User: The target is a VapC family toxin of a type II toxin-antitoxin system from Actinomycetes.

Target sequence: MSLYLDTSALAKLVVAEDESEALREWLAARPDSPRITNVVGVVELHRFAARVSQAAVGAAVQVSNRIDKLELTPASLARAAMLPPPAAPTLDAMHIASASELTDLEALVTYDVRMISAATGYGLPVASPGQR

Starting antibody Fv: VH: EVQLVQSGAEVKKPGESLKISCKGSGYNFDEGSIGWVRQMPGKGLEWMGIIIPHFSTTRYSPSFQGQVTISADKSITTAYLQWSSLKASDTAMYYCARLAQEGDILTLHWGQGTLVTVSS VL: DIVMTQTPLSSPVTLGQPASISCRSSQSLTINEEHIQLYWLQQRPGQPPRLLIYEASNRASGVPDRFSGSGAGTDFTLKISRVEAEDVGVYYCMQTVARPWTFGGGTKVEIK

This is the structural model for those sequences.
Amino acid sequence: MSLYLDTSALAKLVVAEDESEALREWLAARPDSPRITNVVGVVELHRFAARVSQAAVGAAVQVSNRIDKLELTPASLARAAMLPPPAAPTLDAMHIASASELTDLEALVTYDVRMISAATGYGLPVASPGQR
Amino acid sequence: EVQLVQSGAEVKKPGESLKISCKGSGYNFDEGSIGWVRQMPGKGLEWMGIIIPHFSTTRYSPSFQGQVTISADKSITTAYLQWSSLKASDTAMYYCARLAQEGDILTLHWGQGTLVTVSS
Amino acid sequence: DIVMTQTPLSSPVTLGQPASISCRSSQSLTINEEHIQLYWLQQRPGQPPRLLIYEASNRASGVPDRFSGSGAGTDFTLKISRVEAEDVGVYYCMQTVARPWTFGGGTKVEIK
Repeated sequence: MSLYLDTSALAKLVVAEDESEALREWLAARPDSPRITNVVGVVELHRFAARVSQAAVGAAVQVSNRIDKLELTPASLARAAMLPPPAAPTLDAMHIASASELTDLEALVTYDVRMISAATGYGLPVASPGQR
Repeated sequence: EVQLVQSGAEVKKPGESLKISCKGSGYNFDEGSIGWVRQMPGKGLEWMGIIIPHFSTTRYSPSFQGQVTISADKSITTAYLQWSSLKASDTAMYYCARLAQEGDILTLHWGQGTLVTVSS
Repeated sequence: DIVMTQTPLSSPVTLGQPASISCRSSQSLTINEEHIQLYWLQQRPGQPPRLLIYEASNRASGVPDRFSGSGAGTDFTLKISRVEAEDVGVYYCMQTVARPWTFGGGTKVEIK
């Protein structure tokens, strides 16, 4: 049972936000579930952290070191490129494609409302701990 | 508009194999997911499993894992439910259903059903 | 598995009177205020299921406005403001928060 975290979820582990405590508790309740993202998620996280502070950059390194990272193979990139609808943001399509590759997905953890809608339409399980 | 047309009713004997179909039309087959639902006579609804055609990924409900095979052929926009060896307890109505997000609207469309009767 | 409990099991109703159906889940179906993964289905006698309400409160296309859904978290209600003869059938709630997806046991609406 794997947990796929997109960049919006990872960001709450790097910078304290309203949902950060709920997310940490939700994750702590699932100690045996691997935390997974893709290589684009790591790039996005570090760029986000660099816009915030050097302390956030340090936290992003720590978070990244504890998370398994899926590569984007030519096949996974092709599936992301072709993912309906064409209007879906490129990075969202890459996260959905990566999460869909996980054979044992427990939840796609995201706080992006468009990602929630898209993932729901593909029948992927979604979680946004603490989101109102 | 969106239509899911299922193959016709089947009368089978225990031990026989069966593959029933669900042909989608009026939408992009790669968008969304297709699931199979069983309704035993006089009973409620149960999800059997789901396939996402775009990724060719399939997930089964635990009670159906290893009991059936769900597949899809994108070239003819068709999903399948298959048994390798039918049991009398497989007698039921089987529905396919498509879940998709179309803009801000979540849609769920159902096939007409396929009655499968398994008896000696 | 998320357990979905519907009440009542049977709802005999006088034509033109309201009906109310409850669905309770063993865990929250609310992702956020805009994404509540609870659905209501209608199954008329001898017919496939039909989507009535998606995400707890939104009427599906072609569903009359006498049908309304409400609720969040673990407690949900489907209301029919004035039951008509065509509303006879079994009503199910369904969740898509966690796999396997599960249905409530159903509520039979009938005219008495």

All structures and binding changes here are computed predictions, not lab measurements.

The first step combines H:R59L, L:I31T and L:W101N, numbered sequentially along the heavy (H:) and light (L:) chains. What happens?

Model: Predicted affinity falls sharply, so the starting design remains the current lead. Originally, H:Arg59 hydrogen-bonds to the backbone of target Thr103 (target residues carry no prefix), L:Ile31 rests against Ile116 and Val126, and L:Trp101 covers Gly123. The variant cannot be placed reliably on the target. Losing hydrophobic surface and a hydrogen-bond donor together may explain this, but no single swap can be blamed.

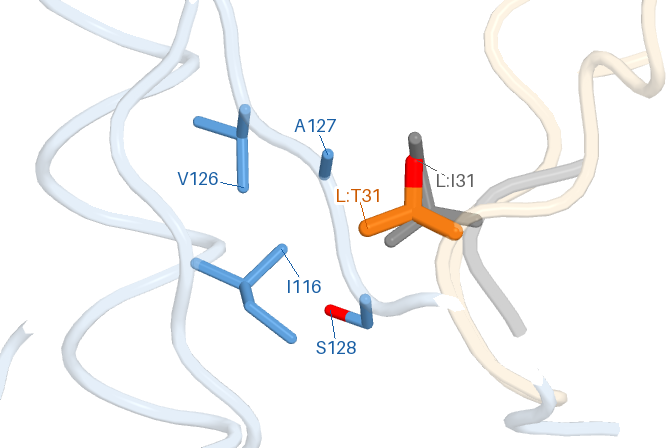
L:I31T is shown with the old side chain gray, the new one orange, and target Ile116, Val126, Ala127 and Ser128 blue. Here and below, any dashes link polar atoms that lie close in one sampled model; the description keeps to bonds found in a majority of the models.

User: What about H:L106F in CDR-H3?

Model: Predicted affinity holds about level, and the swap is not kept. Leucine and phenylalanine both lean on Thr120. Hydrogen bonds appear from CDR-H2 to the backbone of Ala99 and Ser100, while L:Arg99 leaves Pro125, with no net benefit.

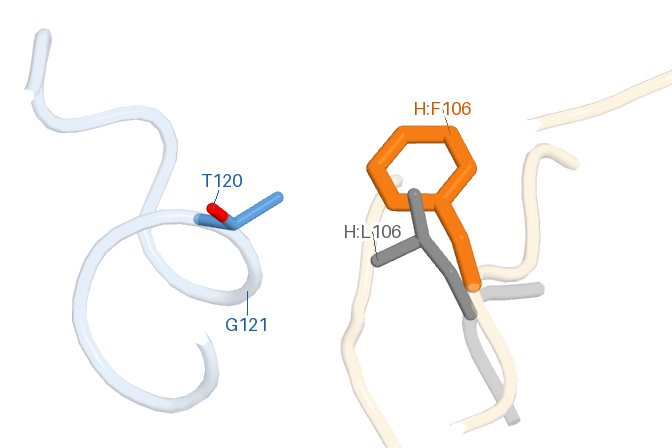
H:L106F is shown beside target Thr120 and Gly121.

User: How does H:G32H in CDR-H1 fare?

Model: It is predicted to destabilize the complex greatly and is dropped. H:Gly32 lies just within reach of Gly121 and Tyr122, and with histidine no dependable binding arrangement emerges. There may be too little room for a ring, or the loop may need glycine's backbone flexibility.

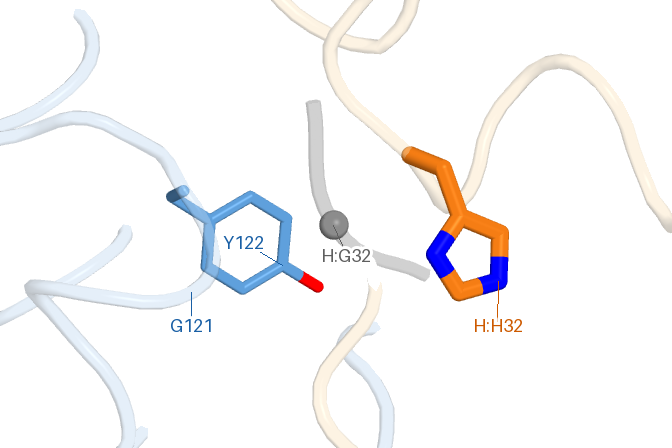
H:G32H appears with target Gly121 and Tyr122.

User: And H:H54D, H:R59T and L:W101Y together?

Model: They come out behind in the prediction, so the starting design stays. H:His54 hydrogen-bonds to the Arg79 backbone and nestles against Met82, Leu83 and Pro84, whereas aspartate only grazes Arg79 and Leu83. H:Thr59 keeps the bond to Thr103, and L:Tyr101 trades packing for a hydrogen bond to the Gly123 backbone. Elsewhere, H:Ser33 and H:Thr57 gain bonds, while L:His35 loses its Val113 contact and Ser117 bond. A carboxylate probably suits the nonpolar patch around Leu83 poorly, though this step does not isolate it.

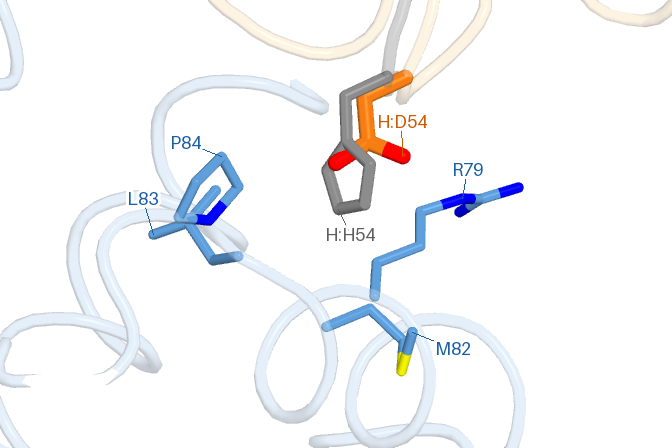
H:H54D is shown with target Arg79, Met82, Leu83 and Pro84.

User: What does L:W101S do alone?

Model: Predicted affinity decreases, and tryptophan is retained. Its broad ring in CDR-L3 lies against Gly123, while serine makes no lasting contact. New contacts from H:Thr57 and L:Arg99 do not compensate. Glycine leaves the target's backbone exposed, and a large flat side chain seems well suited to covering it.

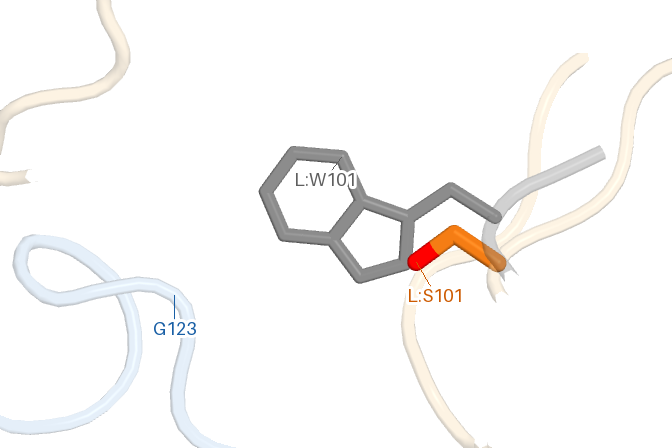
L:W101S is shown next to target Gly123.

User: How about H:L99F in CDR-H3?

Model: Predicted affinity rises, making this the current lead. Leucine only skims Thr120, Gly121 and Gly123, while phenylalanine settles against both glycines. The ring probably fits this exposed backbone better than a branched chain does. Nearby, L:His35 shifts its packing from Val113 to Ser117, L:Gln37 exchanges its Thr120 hydrogen bond for packing, and H:Leu106 loses its contact with Thr120.

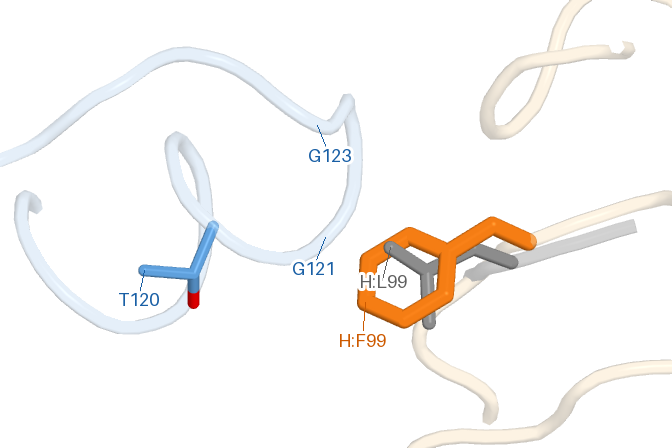
H:L99F appears with target Thr120, Gly121 and Gly123.

User: What follows from H:Q101R in the same loop?

Model: It is predicted to stabilize the complex and joins the current lead. Glutamine simply rests against Ser117. Arginine keeps that contact and adds hydrogen bonds to the Ser117 backbone and to Thr120. Its long reach and donor-rich guanidinium group likely suit the oxygens along this helix.

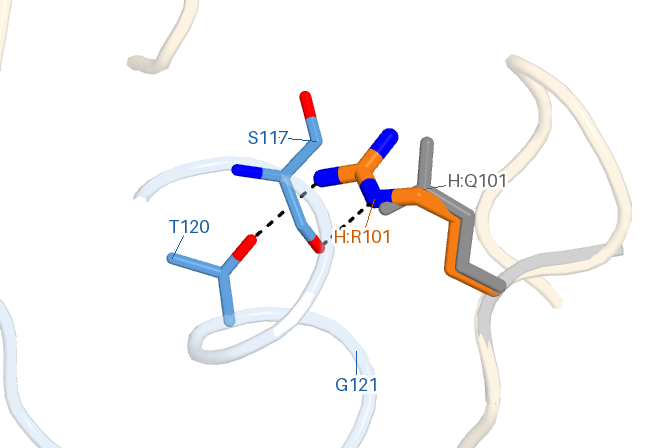
H:Q101R is shown with target Ser117, Thr120 and Gly121.

User: The next step combines H:A100V, L:T30S and L:R99Y. How does it compare?

Model: It comes out ahead in the prediction, and all three swaps carry forward. In CDR-L3, L:Tyr99 preserves arginine's contact with Pro125 and adds a hydrogen bond to the Gly123 backbone. H:Val100, like alanine, only brushes Gly121, and neither L:Thr30 nor L:Ser30 engages the target steadily. H:Ser33 also gains a bond to the Tyr122 backbone. Tyrosine offers the most direct explanation, but the credit belongs to the set.

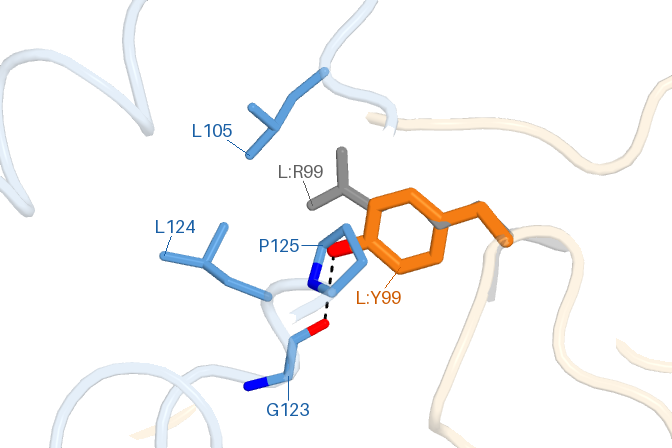
L:R99Y is drawn with target Leu105, Gly123, Leu124 and Pro125.

User: What about H:F55S in CDR-H2?

Model: Predicted affinity is essentially unchanged, so phenylalanine stays. Its ring contacts Arg79, Leu83, Ile96, Ala97 and Ser100. Serine keeps only Ser100 but hydrogen-bonds to its backbone, as H:Thr57 now does too. H:Thr57 also meets Glu101, while H:Ile52 loses Tyr122. The new polar contacts may offset the lost packing.

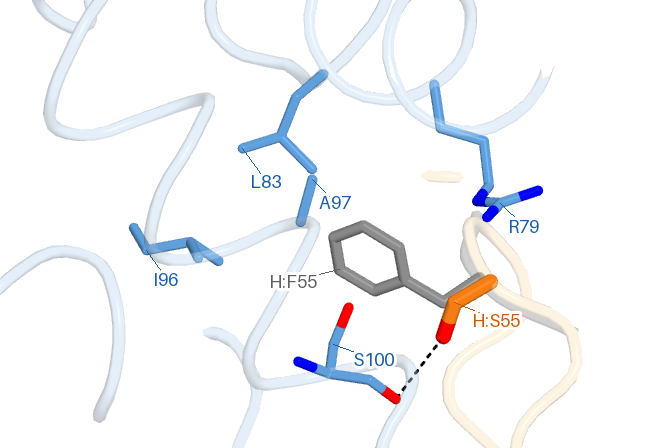
H:F55S is shown with target Arg79, Leu83, Ile96, Ala97 and Ser100.

User: And H:I50L?

Model: It comes out about even in the prediction and is not adopted. This CDR-H2 isoleucine lightly touches Tyr122 and Gly123, and leucine grazes only Gly123. The H:Ser33 bond to Tyr122 disappears without evident cost, suggesting that it is dispensable.

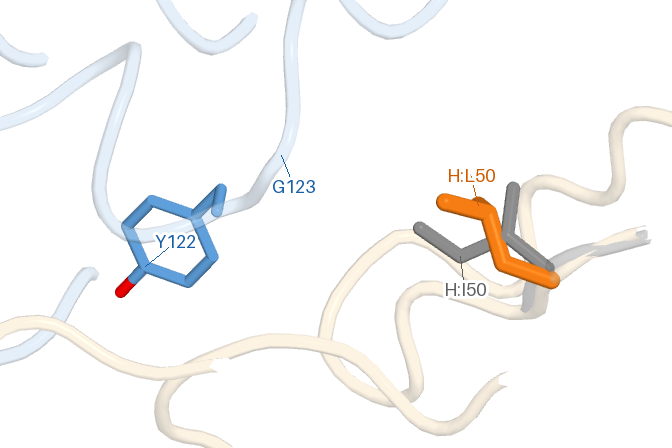
H:I50L appears beside target Tyr122 and Gly123.

User: What happens with H:R101K?

Model: Predicted affinity hardly moves, and the current lead keeps arginine. Lysine only brushes Ser117, Thr120 and Gly121, without arginine's hydrogen bonds. The bonds from H:Arg59 to Thr103 and L:His35 to Ser117 also vanish, so the contacts do not explain the tie. Perhaps length and positive charge matter more here than the particular bonds.

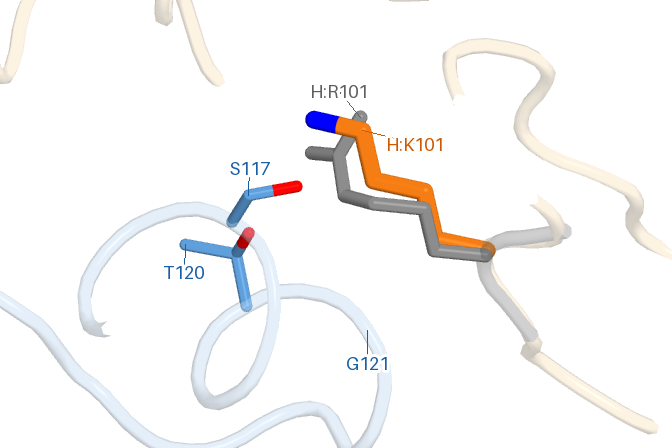
H:R101K is drawn with target Ser117, Thr120 and Gly121.

User: How does H:D30L in CDR-H1 do?

Model: The complex is predicted to be about as stable as before, so aspartate remains. Both side chains make only glancing contact with Pro84 and Tyr122. This position seems too peripheral for a hydrophobic replacement to bury much surface.

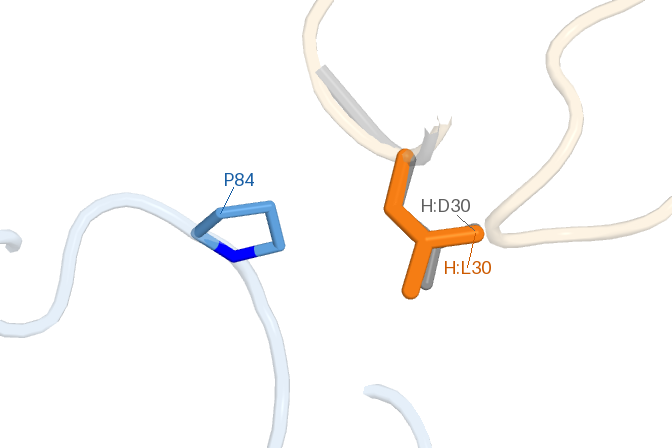
H:D30L is shown near target Pro84.

User: What about H:G32L, H:V100D and L:E33D together?

Model: Predicted affinity falls steeply, and none is kept. H:Leu32 presses against Gly121 and Tyr122, which glycine merely skims. H:Asp100 loses valine's faint touch on Gly121, and L:Asp33 still meets Arg132 but lacks glutamate's backbone-to-backbone bond. Elsewhere, H:Phe99 loses Gly123, and H:Ser33 and H:Arg101 lose their bonds to the target backbone. Bulk replacing H:Gly32 may disturb its neighbors, consistent with the histidine result, although the other swaps could contribute.

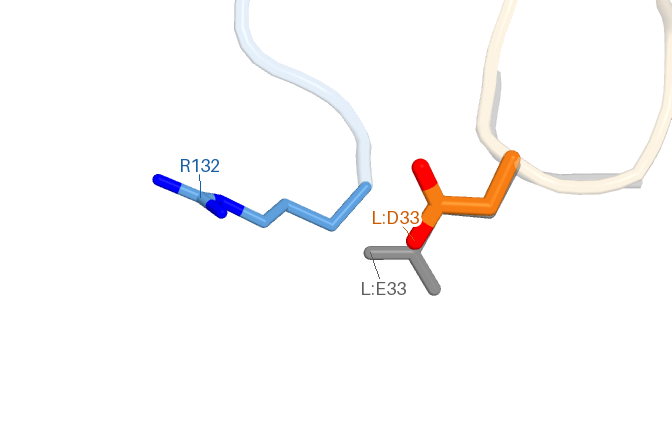
L:E33D is shown beside target Arg132.

User: And H:I52R in CDR-H2?

Model: There is no clear change in predicted affinity, so isoleucine stays. Both residues lie against Tyr122 and Leu124, with arginine's hydrocarbon stem presumably standing in for isoleucine. H:Phe55 shifts from Ile96 to Tyr122, while the bonds from H:Ser33 to Tyr122 and H:Arg59 to Thr103 are lost.

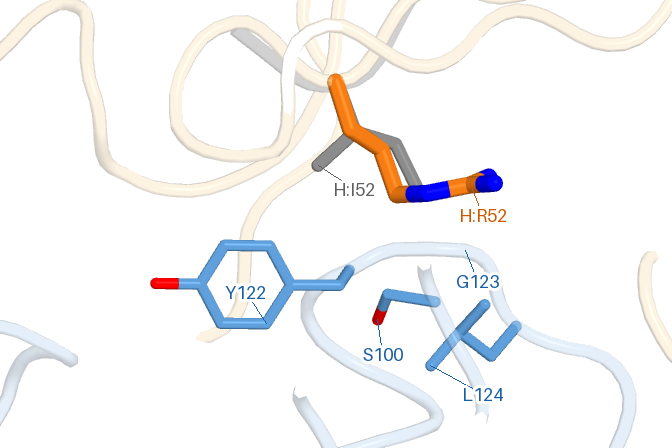
H:I52R appears with target Ser100, Tyr122, Gly123 and Leu124.

User: What does H:H54F do?

Model: It finishes roughly level in the prediction and is set aside. Phenylalanine covers Met82, Leu83 and Pro84 as histidine does, and it rests against Arg79, bonding to it through its own backbone. H:Phe55 gains Tyr122, while H:Glu31 loses Pro84 and L:Gln37 loses Thr120. Either ring appears to suit this largely nonpolar patch.

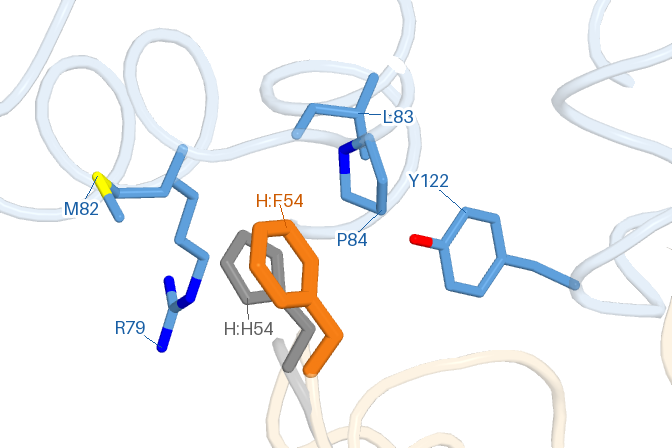
H:H54F is shown with target Arg79, Met82, Leu83, Pro84 and Tyr122.

User: How about H:F99Y?

Model: Predicted affinity stays about the same, and phenylalanine is retained. Tyrosine covers the same Gly121 and Gly123, and H:Phe55 picks up Tyr122. The added hydroxyl makes no hydrogen bond to the target, which suggests that the ring is what counts.

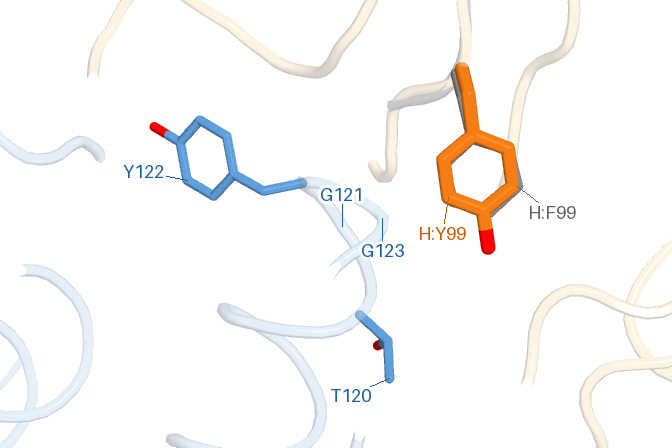
H:F99Y is drawn with target Thr120, Gly121, Tyr122 and Gly123.

User: What comes of H:S33F, H:F55Y and H:R59K?

Model: Together they are predicted to destabilize the complex severely, so the current lead stands. H:Phe33 replaces serine's bond to Tyr122 with packing across Gly121, Tyr122 and Gly123. H:Tyr55 keeps phenylalanine's contacts. H:Lys59 bonds to the backbone of Leu102 and Thr103, giving up arginine's hold on Asp104 and Leu105. Although H:Thr57 gains a bond to Ser100, H:Ile52 loses Leu124 and H:Phe99 loses Gly123. The new H:Phe33 ring may crowd those neighbors, but its effect is not isolated.

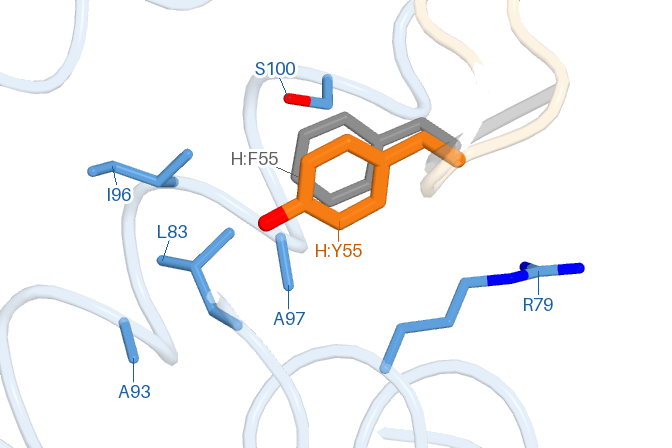
H:F55Y is shown with target Arg79, Leu83, Ala93, Ile96, Ala97 and Ser100.

User: Which design is best overall?

Model: The one carrying H:L99F, H:A100V, H:Q101R, L:T30S and L:R99Y. It comes out far ahead of the start in the prediction, with a confidently modelled interface.

Final sequence: VH: EVQLVQSGAEVKKPGESLKISCKGSGYNFDEGSIGWVRQMPGKGLEWMGIIIPHFSTTRYSPSFQGQVTISADKSITTAYLQWSSLKASDTAMYYCARFVREGDILTLHWGQGTLVTVSS VL: DIVMTQTPLSSPVTLGQPASISCRSSQSLSINEEHIQLYWLQQRPGQPPRLLIYEASNRASGVPDRFSGSGAGTDFTLKISRVEAEDVGVYYCMQTVAYPWTFGGGTKVEIK

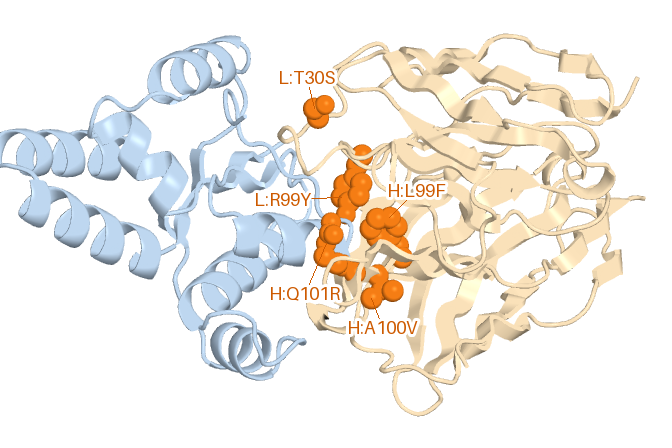
The whole final complex shows the target in pale blue, the binder in pale orange, and side chains that differ from the start as orange spheres.

User: What does this target want from a binder?

Model: The predictions favor aromatic cover over the target stretch from Gly121 to Pro125. That means phenylalanine or tyrosine at H:99 and tryptophan at L:101, with L:Tyr99 supported only as part of a combined step. They also favor a long, positive side chain at H:101, arginine or lysine, beside Ser117 and Thr120.

Around this center, a histidine or phenylalanine ring at H:54 covers Met82 to Pro84, H:Arg59 bonds to the backbone of Thr103 and Leu105, and CDR-L1 offers hydrophobic L:Ile31 to Ile116 and Val126 and polar residues to Ser117, Gln131 and Arg132. How much each of these contributes remains uncertain. The single swaps tried at H:30, H:50, H:52, H:55 and H:106 make little predicted difference, even where the original residue has broad contacts.

The predictions argue against shrinking L:Trp101 or adding bulk at H:Gly32. Less certainly, because the evidence comes from combined swaps, they also disfavor a large ring at H:33 and aspartate at H:54 or H:100.